Nanobody substitutions at an acidic site on a Halorubrum distributum cupin

The site on this cupin from Halorubrum distributum posed a mixed chemical problem. Its β-strands set isoleucines, which favor burial, among glutamates, whose charged groups are costly to remove from water without a polar partner.

Target sequence: MDVIRIDEISEENRGEYSIKRLFTEQLEHDVENVGFYRTLIPEGNKVAKHHHENLDEVLYFLTDGIVETDEEIIEFNTGDSMVLKKGDNHEIRAENGEVRLIAVKLPNHKEDKTMASS

Starting nanobody (VHH) sequence: QVQLVESGGGPVEAGGSLRLSCAASGRGVGIKAMAWFRQAPGKEREFLSVLGGSGALLSIADSVKGRFTMSRDPAKITVYLQMNGLKPEDTAVYYCAAIRTGRVRITSPEGQYADWGQGTQVTVSS

Modelled complex:
């Protein structure tokens, strides 16, 4: 899994606009379609720890949020991204206000979710 | 170098309360998470709680959950530990520690914290 901090990425000036190239990623799966979801987690709630077996996933944070993996607790700020591969366990917590994020699934397998919580 | 200075320790009766402070000085820029540890006489240093840069609670030890509350000031360079319902078993030197990443290992090993205070003594009498 990868964590991309938007504040560590340089602006690339294109004259009338600028861009940040947040990441490029080699995918582990054949991608025939894309799932593009907005996730909303009310304060005090969580997305329980789970992983995916047959897709790659990108999280893009619209708010601050917390992700717990098997080894770490990671604080995310607005504009930060996370790249999740096969078997990467993650739990998303709303400890300090509501959390909103975009989840991009590559490919979109609606039922590909394996719970890791005990 | 970052200097962390704990204060607010002292004697307290069982059932009482104390509020510890940890102020960062010197090169405090770049601190992302701050934690409290304690060391009782003859024991290893024990993790208590860690607060993220946003003020969010990242983790708290079960042994103090419900009794201890960690918070930070609006300036983000001072953290507090509110200790309620104190017991003689809470007698220890309390340490503040800091990490410069927004990533905290779940086991809270001492080695992930780059900066440590000198500690403040809390003594709980019955």
């Amino acid at each position: 899994m990868d964590v991309i901090r938007i504040d560590e990425i340089s602006e690339e000036n294109r004259g009338e606009y600028s861009i940040k190239r947040l990441f490029t990623e080699q995918l582990e799966h054949d991608v025939e379609n894309v799932g593009f979801y907005r996730t909303l987690i009310p304060e005090g709630n969580k997305v329980a720890k789970h992983h995916h077996e047959n897709l790659d996933e990108v999280l893009y944070f619209l708010t601050d949020g917390i992700v717990e993996t098997d080894e770490e607790i990671i604080e995310f700020n607005t504009g930060d991204s996370m790249v999740l591969k096969k078997g990467d366990n993650h739990e998303i917590r709303a400890e300090n206000g509501e959390v909103r994020l975009i989840a991009v699934k590559l490919p979109n397998h609606k039922e590909d979710k394996t719970m890791a919580s005990s | 170098q970052v200097q962390l200075v704990e204060s607010g320790g002292g004697p307290v009766e069982a059932g009482g309360s104390l509020r510890l402070s940890c102020a960062a000085s010197g090169r405090g820029v770049g601190i992302k998470a701050m934690a409290w540890f304690r060391q009782a006489p003859g024991k290893e240093r024990e993790f208590l709680s860690v607060l993220g840069g946003s003020g969010a609670l990242l983790s708290i030890a079960d042994s103090v959950k419900g009794r201890f509350t960690m918070s930070r000031d609006p300036a983000k360079i001072t953290v507090y530990l509110q200790m309620n319902g104190l017991k003689p078993e809470d007698t220890a030197v309390y340490y503040c520690a800091a990490i410069r990443t927004g990533r905290v290992r779940i086991t809270s090993p001492e080695g992930q914290y780059a900066d440590w205070g000198q500690g403040t003594q809390v003594t709980v009498s019955s």

All structures and effects on binding came from computation, not experiment. Residues were numbered sequentially along each chain, without an antibody numbering scheme.

In the starting model, binder CDR3 residues Gly102, Val104 and Ile106 paired backbone to backbone with target Glu75, Ile73 and Glu71, respectively, and binder Arg103 formed a salt bridge with target Glu72. In CDR2, Gly53 and Ser54 hydrogen-bonded to target Glu75, while Leu58 lay against target Ile66 and Ile73. Each candidate was built from, and compared with, the best design so far, termed the incumbent.

(1) After p.Gly55Tyr and p.Ile106Lys, the interface was predicted to be far less stable. Binder Gly55 had only grazed target Asn96, whereas Ile106 had rested against target Glu68, Glu71, Glu72 and Ile73. The candidate could not be placed reliably on the target, so neither substitution could be singled out, and both were discarded.

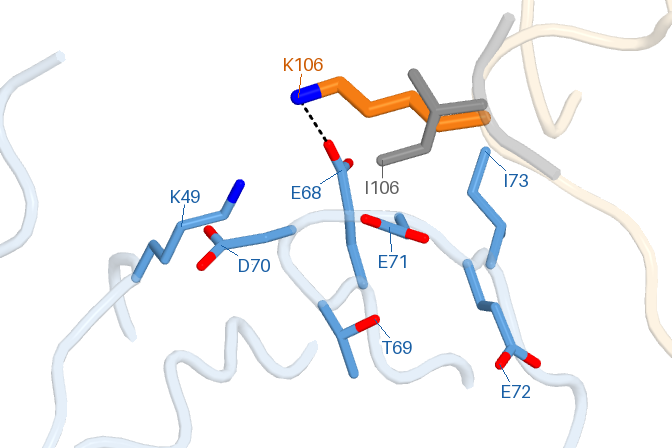
The p.Ile106Lys substitution near target Glu68, Glu71 and Ile73, with the old side chain gray, the new one orange and target residues blue. The close-ups each come from a single predicted structure, whose polar contacts are dashed; a bond that most other predictions lack is treated as absent in the text.

(2) With p.Ala56Leu and p.Ser59Trp, the modelled interaction was severely undermined. Binder Ala56 had lightly touched target Ile66, Glu75, Glu95 and Asn96, and Ser59 had just reached target Ile73. The added bulk may have crowded CDR2, although no dependable arrangement emerged to show this. The incumbent was retained.

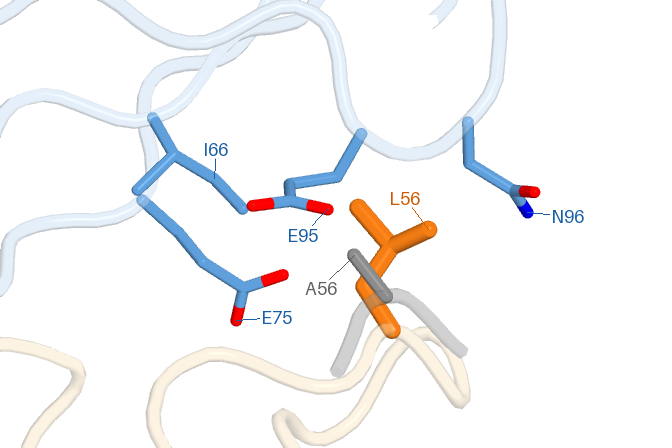
The p.Ala56Leu substitution with target Ile66, Glu75, Glu95 and Asn96.

(3) For p.Ile106Phe, predicted binding deteriorated relative to the incumbent. The ring kept the isoleucine's contacts and added target Asp70, while binder Arg103 exchanged packing against target Glu72 for Val3. An aromatic group may have covered more acidic surface without offering polar partners in return. It was not adopted.

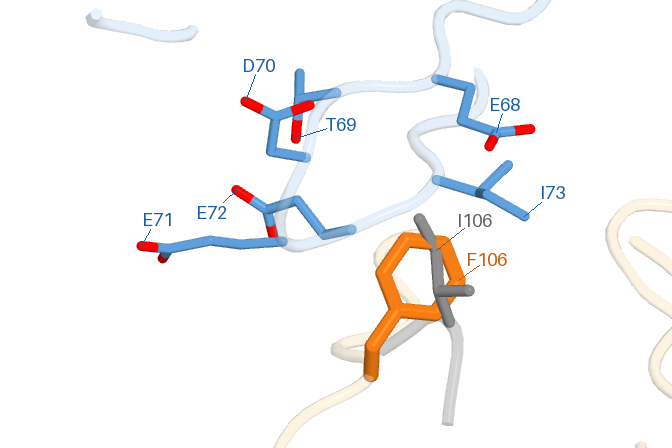
The p.Ile106Phe substitution beside the target segment from Glu68 to Ile73.

(4) The candidate carrying p.Leu57Phe and p.Leu58Tyr was predicted to bind far more loosely than the incumbent. Binder Leu57 had been peripheral, but Leu58 had covered target Ile66 and Ile73 and hydrogen-bonded through its backbone to target Arg93. Two rings may have spoiled this aliphatic fit, but their placement was uncertain. Neither was kept.

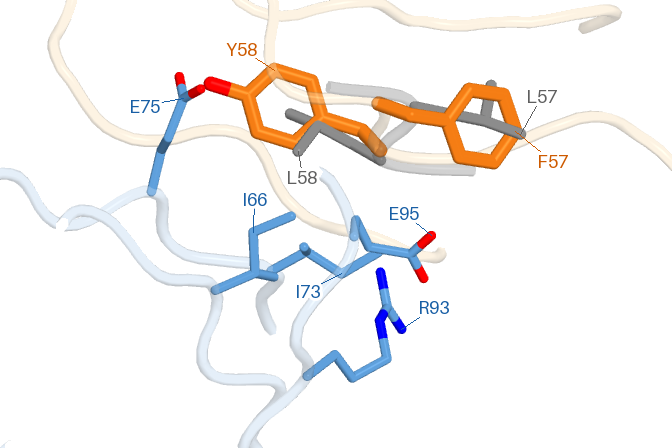
The p.Leu57Phe and p.Leu58Tyr candidate laid onto the incumbent's pose, near target Ile66, Ile73 and Arg93.

(5) After p.Gly55Tyr alone, the computed interface was less stable. Tyrosine, like glycine, made only glancing contact with target Asn96, and the backbone hydrogen bond between binder Gly102 and target Glu75 disappeared. A large residue in CDR2 thus appeared to disturb CDR3 while gaining nothing locally. Glycine was retained.

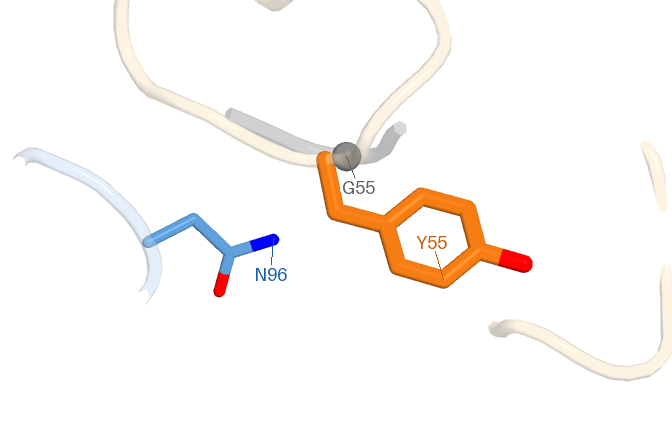
The p.Gly55Tyr substitution beside target Asn96.

(6) Owing to p.Gly52Phe and p.Leu57Arg, the predicted interaction was greatly weakened. Binder Gly52 had skirted target Glu75, and Leu57 had brushed target Ile66, Arg93 and Glu95. No trustworthy complex was obtained, leaving crowding by the ring and a misplaced charge as unresolved possibilities. The pair was dropped.

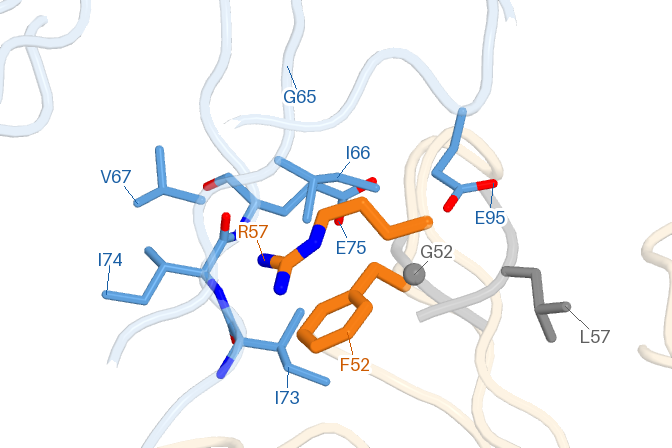
The p.Gly52Phe and p.Leu57Arg candidate overlaid on the incumbent's pose, with target Ile66, Glu75 and Glu95.

(7) For p.Ala56Glu with p.Ile106Lys, predicted binding deteriorated sharply, and the incumbent stood. Binder Ala56 had sat near target Glu75 and Glu95, where another carboxylate could plausibly have been repelled. The lysine also replaced a well-packed isoleucine, and without a reliable binding geometry the two effects could not be separated.

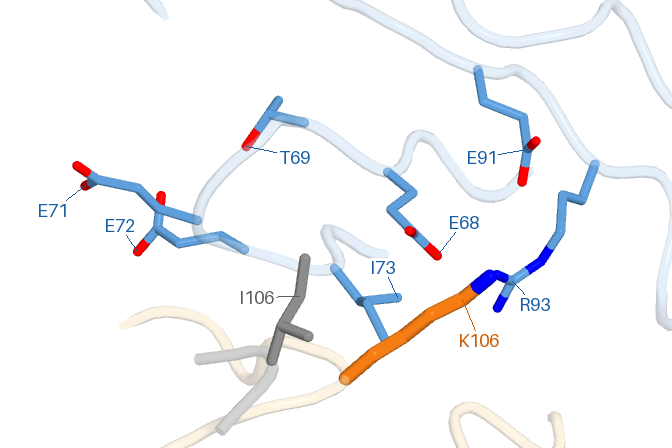
The p.Ile106Lys substitution, with the candidate superposed on the incumbent's pose, near target Glu68, Glu91 and Arg93.

(8) With p.Gly52Asn and p.Ser54Gly, binding was expected to be much looser than the incumbent's. Binder Ser54 had hydrogen-bonded to target Glu75 and Asn96 through its backbone, and to Glu75 through its hydroxyl. Losing that hydroxyl or filling the space beside binder position 52 could have been responsible, but the model gave no convincing orientation. Both substitutions were set aside.

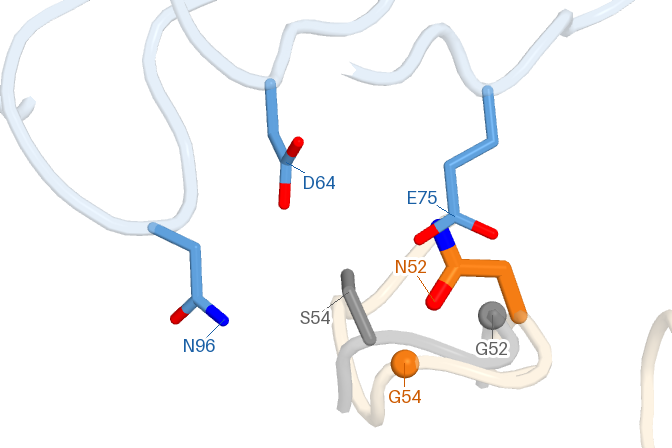
The p.Gly52Asn and p.Ser54Gly candidate laid onto the incumbent's pose, beside target Asp64, Glu75 and Asn96.

(9) After p.Ile106Lys and p.Thr107Asp, the interface was predicted to be more stable, and this candidate became the incumbent. Binder Lys106 preserved the isoleucine's packing and backbone pairing, adding a salt bridge to target Glu68 and a hydrogen bond to the backbone of target Thr69, despite the nearby positive charge of target Lys49. Binder Arg103 gained packing against target Val3, while position 107 made no persistent contact before or after. Lysine plausibly suited the site by combining a hydrocarbon stem with a charged tip. However, it was never tested alone, and candidates 1 and 7 showed that the accompanying substitution mattered.

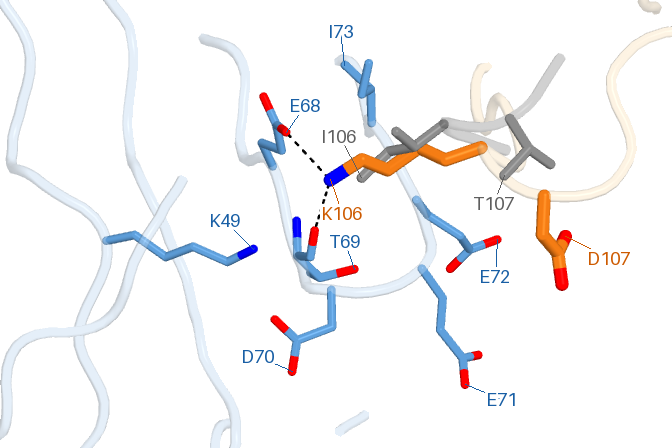
The p.Ile106Lys and p.Thr107Asp substitutions with target Lys49, Glu68, Thr69 and Glu71.

(10) With p.Ile99Ser and p.Ala114Val, the modelled interaction was reinforced, and both were carried forward. Neither CDR3 position engaged the target consistently in either form, although binder Val104 gained packing against target Ile73. An indirect effect on loop shape was possible, but could not be assigned to either substitution.

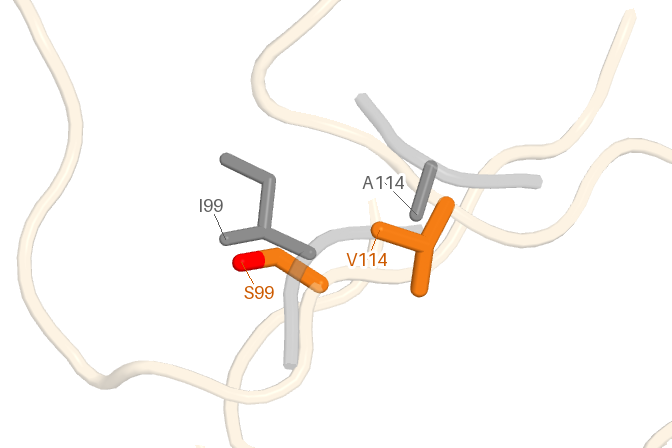
The p.Ile99Ser and p.Ala114Val substitutions, with no target residue close enough to be drawn.

(11) For p.Leu58Lys with p.Arg103Phe, computed binding deteriorated greatly, and the incumbent was kept. The first put a charge where leucine had covered target Ile66 and Ile73, and the second removed the charge paired with target Glu72. Either mismatch could have mattered, but the candidate found no well-defined position on the target.

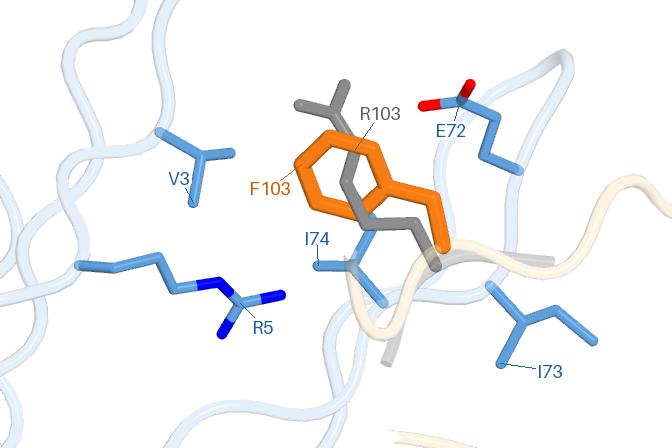
The p.Arg103Phe substitution with target Val3, Glu72 and Ile74.

(12) The candidate carrying p.Val104Leu was predicted to bind more tightly than the incumbent and replaced it. Leucine maintained the backbone hydrogen bond with target Ile73 but lacked the valine's packing against that residue. The contacts therefore did not explain the gain.

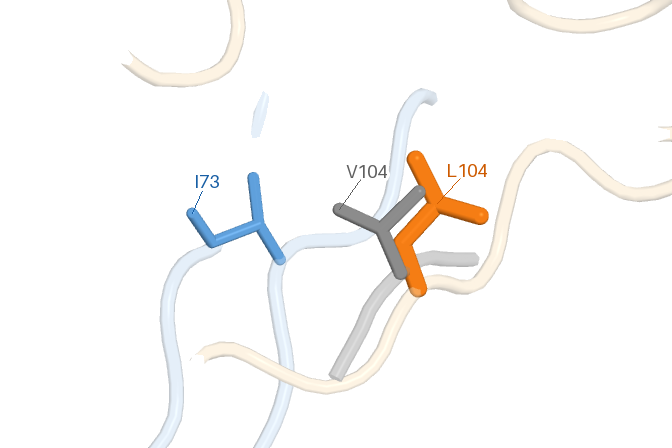
The p.Val104Leu substitution beside target Ile73.

(13) After p.Ser54Trp, the modelled interface was less stable. Tryptophan spread over target Asp64, Gly65, Glu75 and Asn96 and still hydrogen-bonded to Glu75, but the serine's backbone bond to Asn96 was lost. Broader coverage of this polar patch apparently did not compensate for the altered hydrogen bonding, and serine stayed.

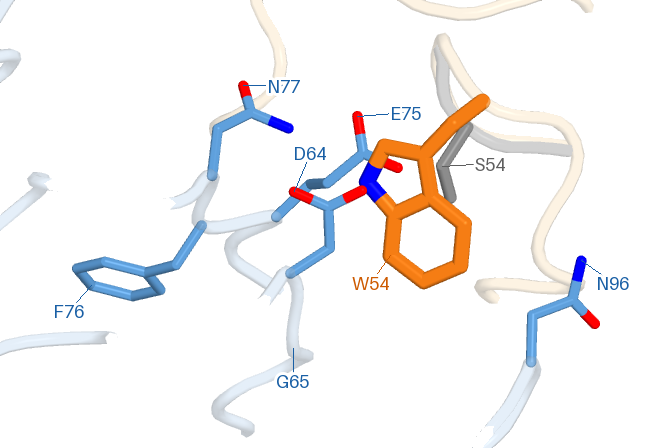
The p.Ser54Trp substitution among target Asp64, Gly65, Glu75 and Asn96.

(14) Owing to p.Leu104Arg, the predicted interaction was severely undermined. The backbone bond to target Ile73 survived, but binder Leu58 and Arg103 lost their packing against target Ile73 and Glu72, respectively. Binder Arg105, which formed a salt bridge with target Glu71 in the incumbent, traded it for packing against Glu72. A long, charged side chain beside the target isoleucine seemed to unsettle its neighbors, and leucine was retained.

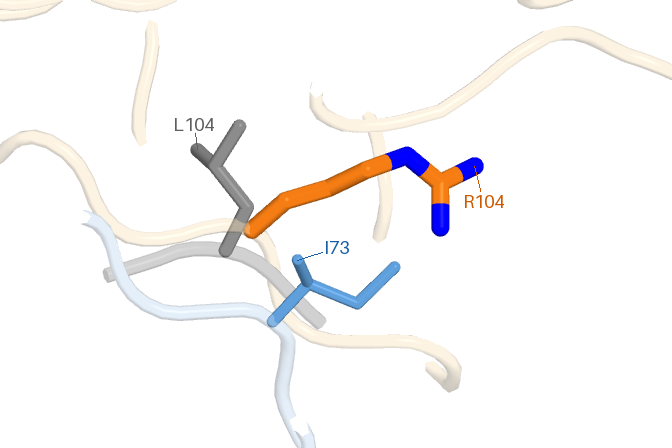
The p.Leu104Arg substitution beside target Ile73.

(15) For p.Ala56Lys with p.Arg105Asn, expected binding fell far below the incumbent's. Binder Lys56 settled against target Asn96, but Ser54 lost its backbone bond to that residue, and Asn105 only grazed target Glu71 and Glu72. The missing salt bridge and disturbed CDR2 bonding together may have outweighed a new hydrogen bond from binder Lys106 to the backbone of target Asp70. Neither substitution was kept.

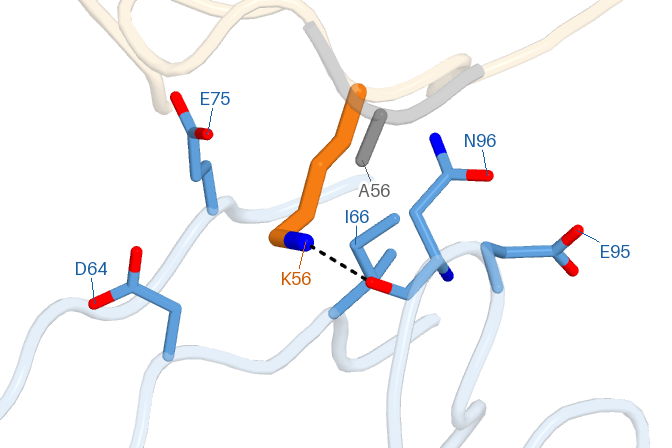
The p.Ala56Lys substitution with target Asp64, Glu75, Glu95 and Asn96.

(16) With p.Gly52Thr, binding was predicted to be far looser. Threonine pressed against target Glu75, and binder Ser54 and Ala56 gained contacts with target Asn96 and Glu95, respectively. However, the backbone hydrogen bonds from binder Gly53 to target Glu75 and from binder Leu58 to target Arg93 were lost. Even a modest side chain here appeared to displace CDR2, so glycine remained.

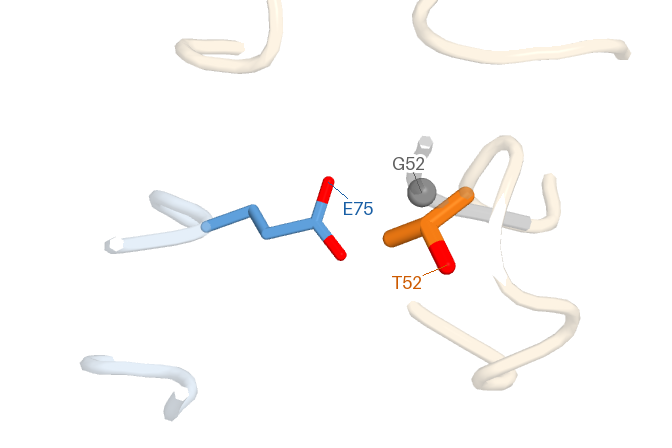
The p.Gly52Thr substitution beside target Glu75.

(17) After p.Gly55Ser, the computed interface was about as stable as before, and the incumbent was unchanged. Contact with target Asn96 remained marginal. Taken with the tyrosine of candidate 5, this suggested that the position tolerated a small side chain better than a large one.

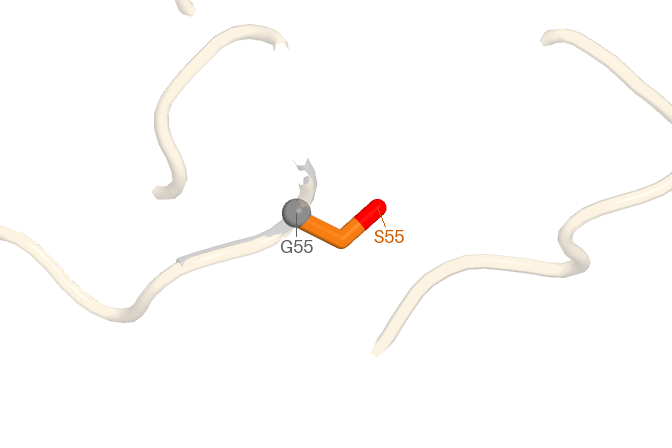
The p.Gly55Ser substitution, with no target residue near enough to be shown.

(18) Owing to p.Leu58Arg, the modelled interaction was greatly weakened. Arginine formed salt bridges with target Glu75 and Glu95 and still touched Ile73, but it gave up the packing against Ile66 and the backbone bond to Arg93, whose like charge lay close by. Binder Ser54 also lost its hydrogen bonds to target Glu75 and Asn96. The new ion pairs apparently cost more in existing contacts than they returned, and the substitution was discarded.

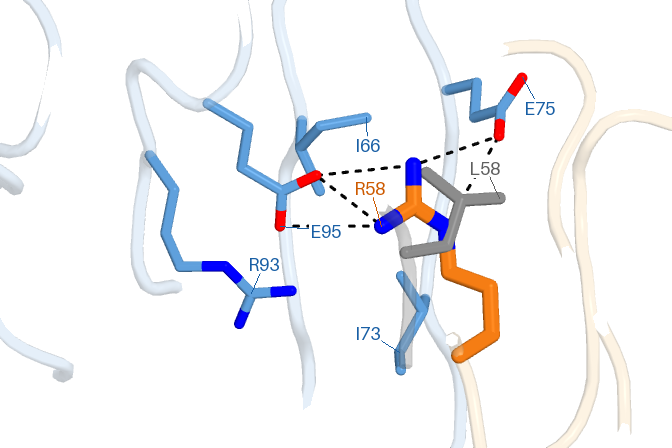
The p.Leu58Arg substitution with target Ile66, Ile73, Glu75, Arg93 and Glu95.

The best design overall was candidate 12, which carried p.Ile99Ser, p.Val104Leu, p.Ile106Lys, p.Thr107Asp and p.Ala114Val, all in CDR3. Its interface was modelled with confidence, and its predicted binding was far better than that of the starting design.

Final nanobody sequence: QVQLVESGGGPVEAGGSLRLSCAASGRGVGIKAMAWFRQAPGKEREFLSVLGGSGALLSIADSVKGRFTMSRDPAKITVYLQMNGLKPEDTAVYYCAASRTGRLRKDSPEGQYVDWGQGTQVTVSS

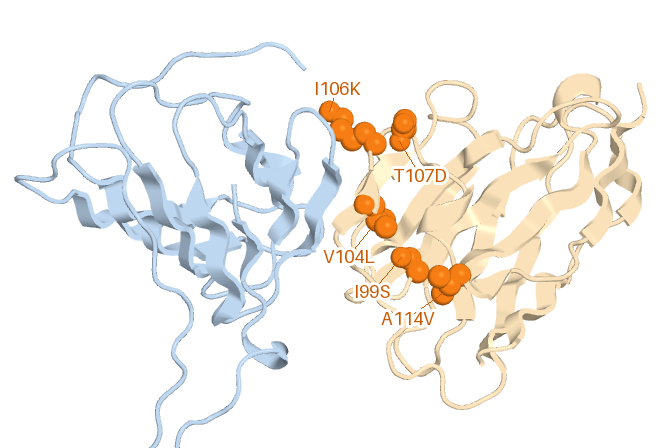
The whole final complex, with the target pale blue, the binder pale orange and side chains that differ from the start as orange spheres.

The predictions favored a CDR3 whose backbone at positions 102, 104 and 106 paired with target Glu75, Ile73 and Glu71. They favored long, basic side chains where each met a carboxylate: binder Arg103 with target Glu72, Arg105 with Glu71, and Lys106 with Glu68. Position 104 did best with leucine. Lys106 was favored in company with Asp107, and Ser99 with Val114, leaving their individual contributions unresolved.

In CDR2, the predictions favored glycine at position 52, the small Gly53 and Ser54 for hydrogen bonding to target Glu75, a small residue at 55, and the aliphatic Leu58 over target Ile66 and Ile73. They disfavored added bulk at binder positions 52 and 54, aromatic rings at 55 and 106, and arginine at 58 or 104. Even on this acidic surface, added positive charge appeared useful only where the existing packing and backbone hydrogen bonds were preserved.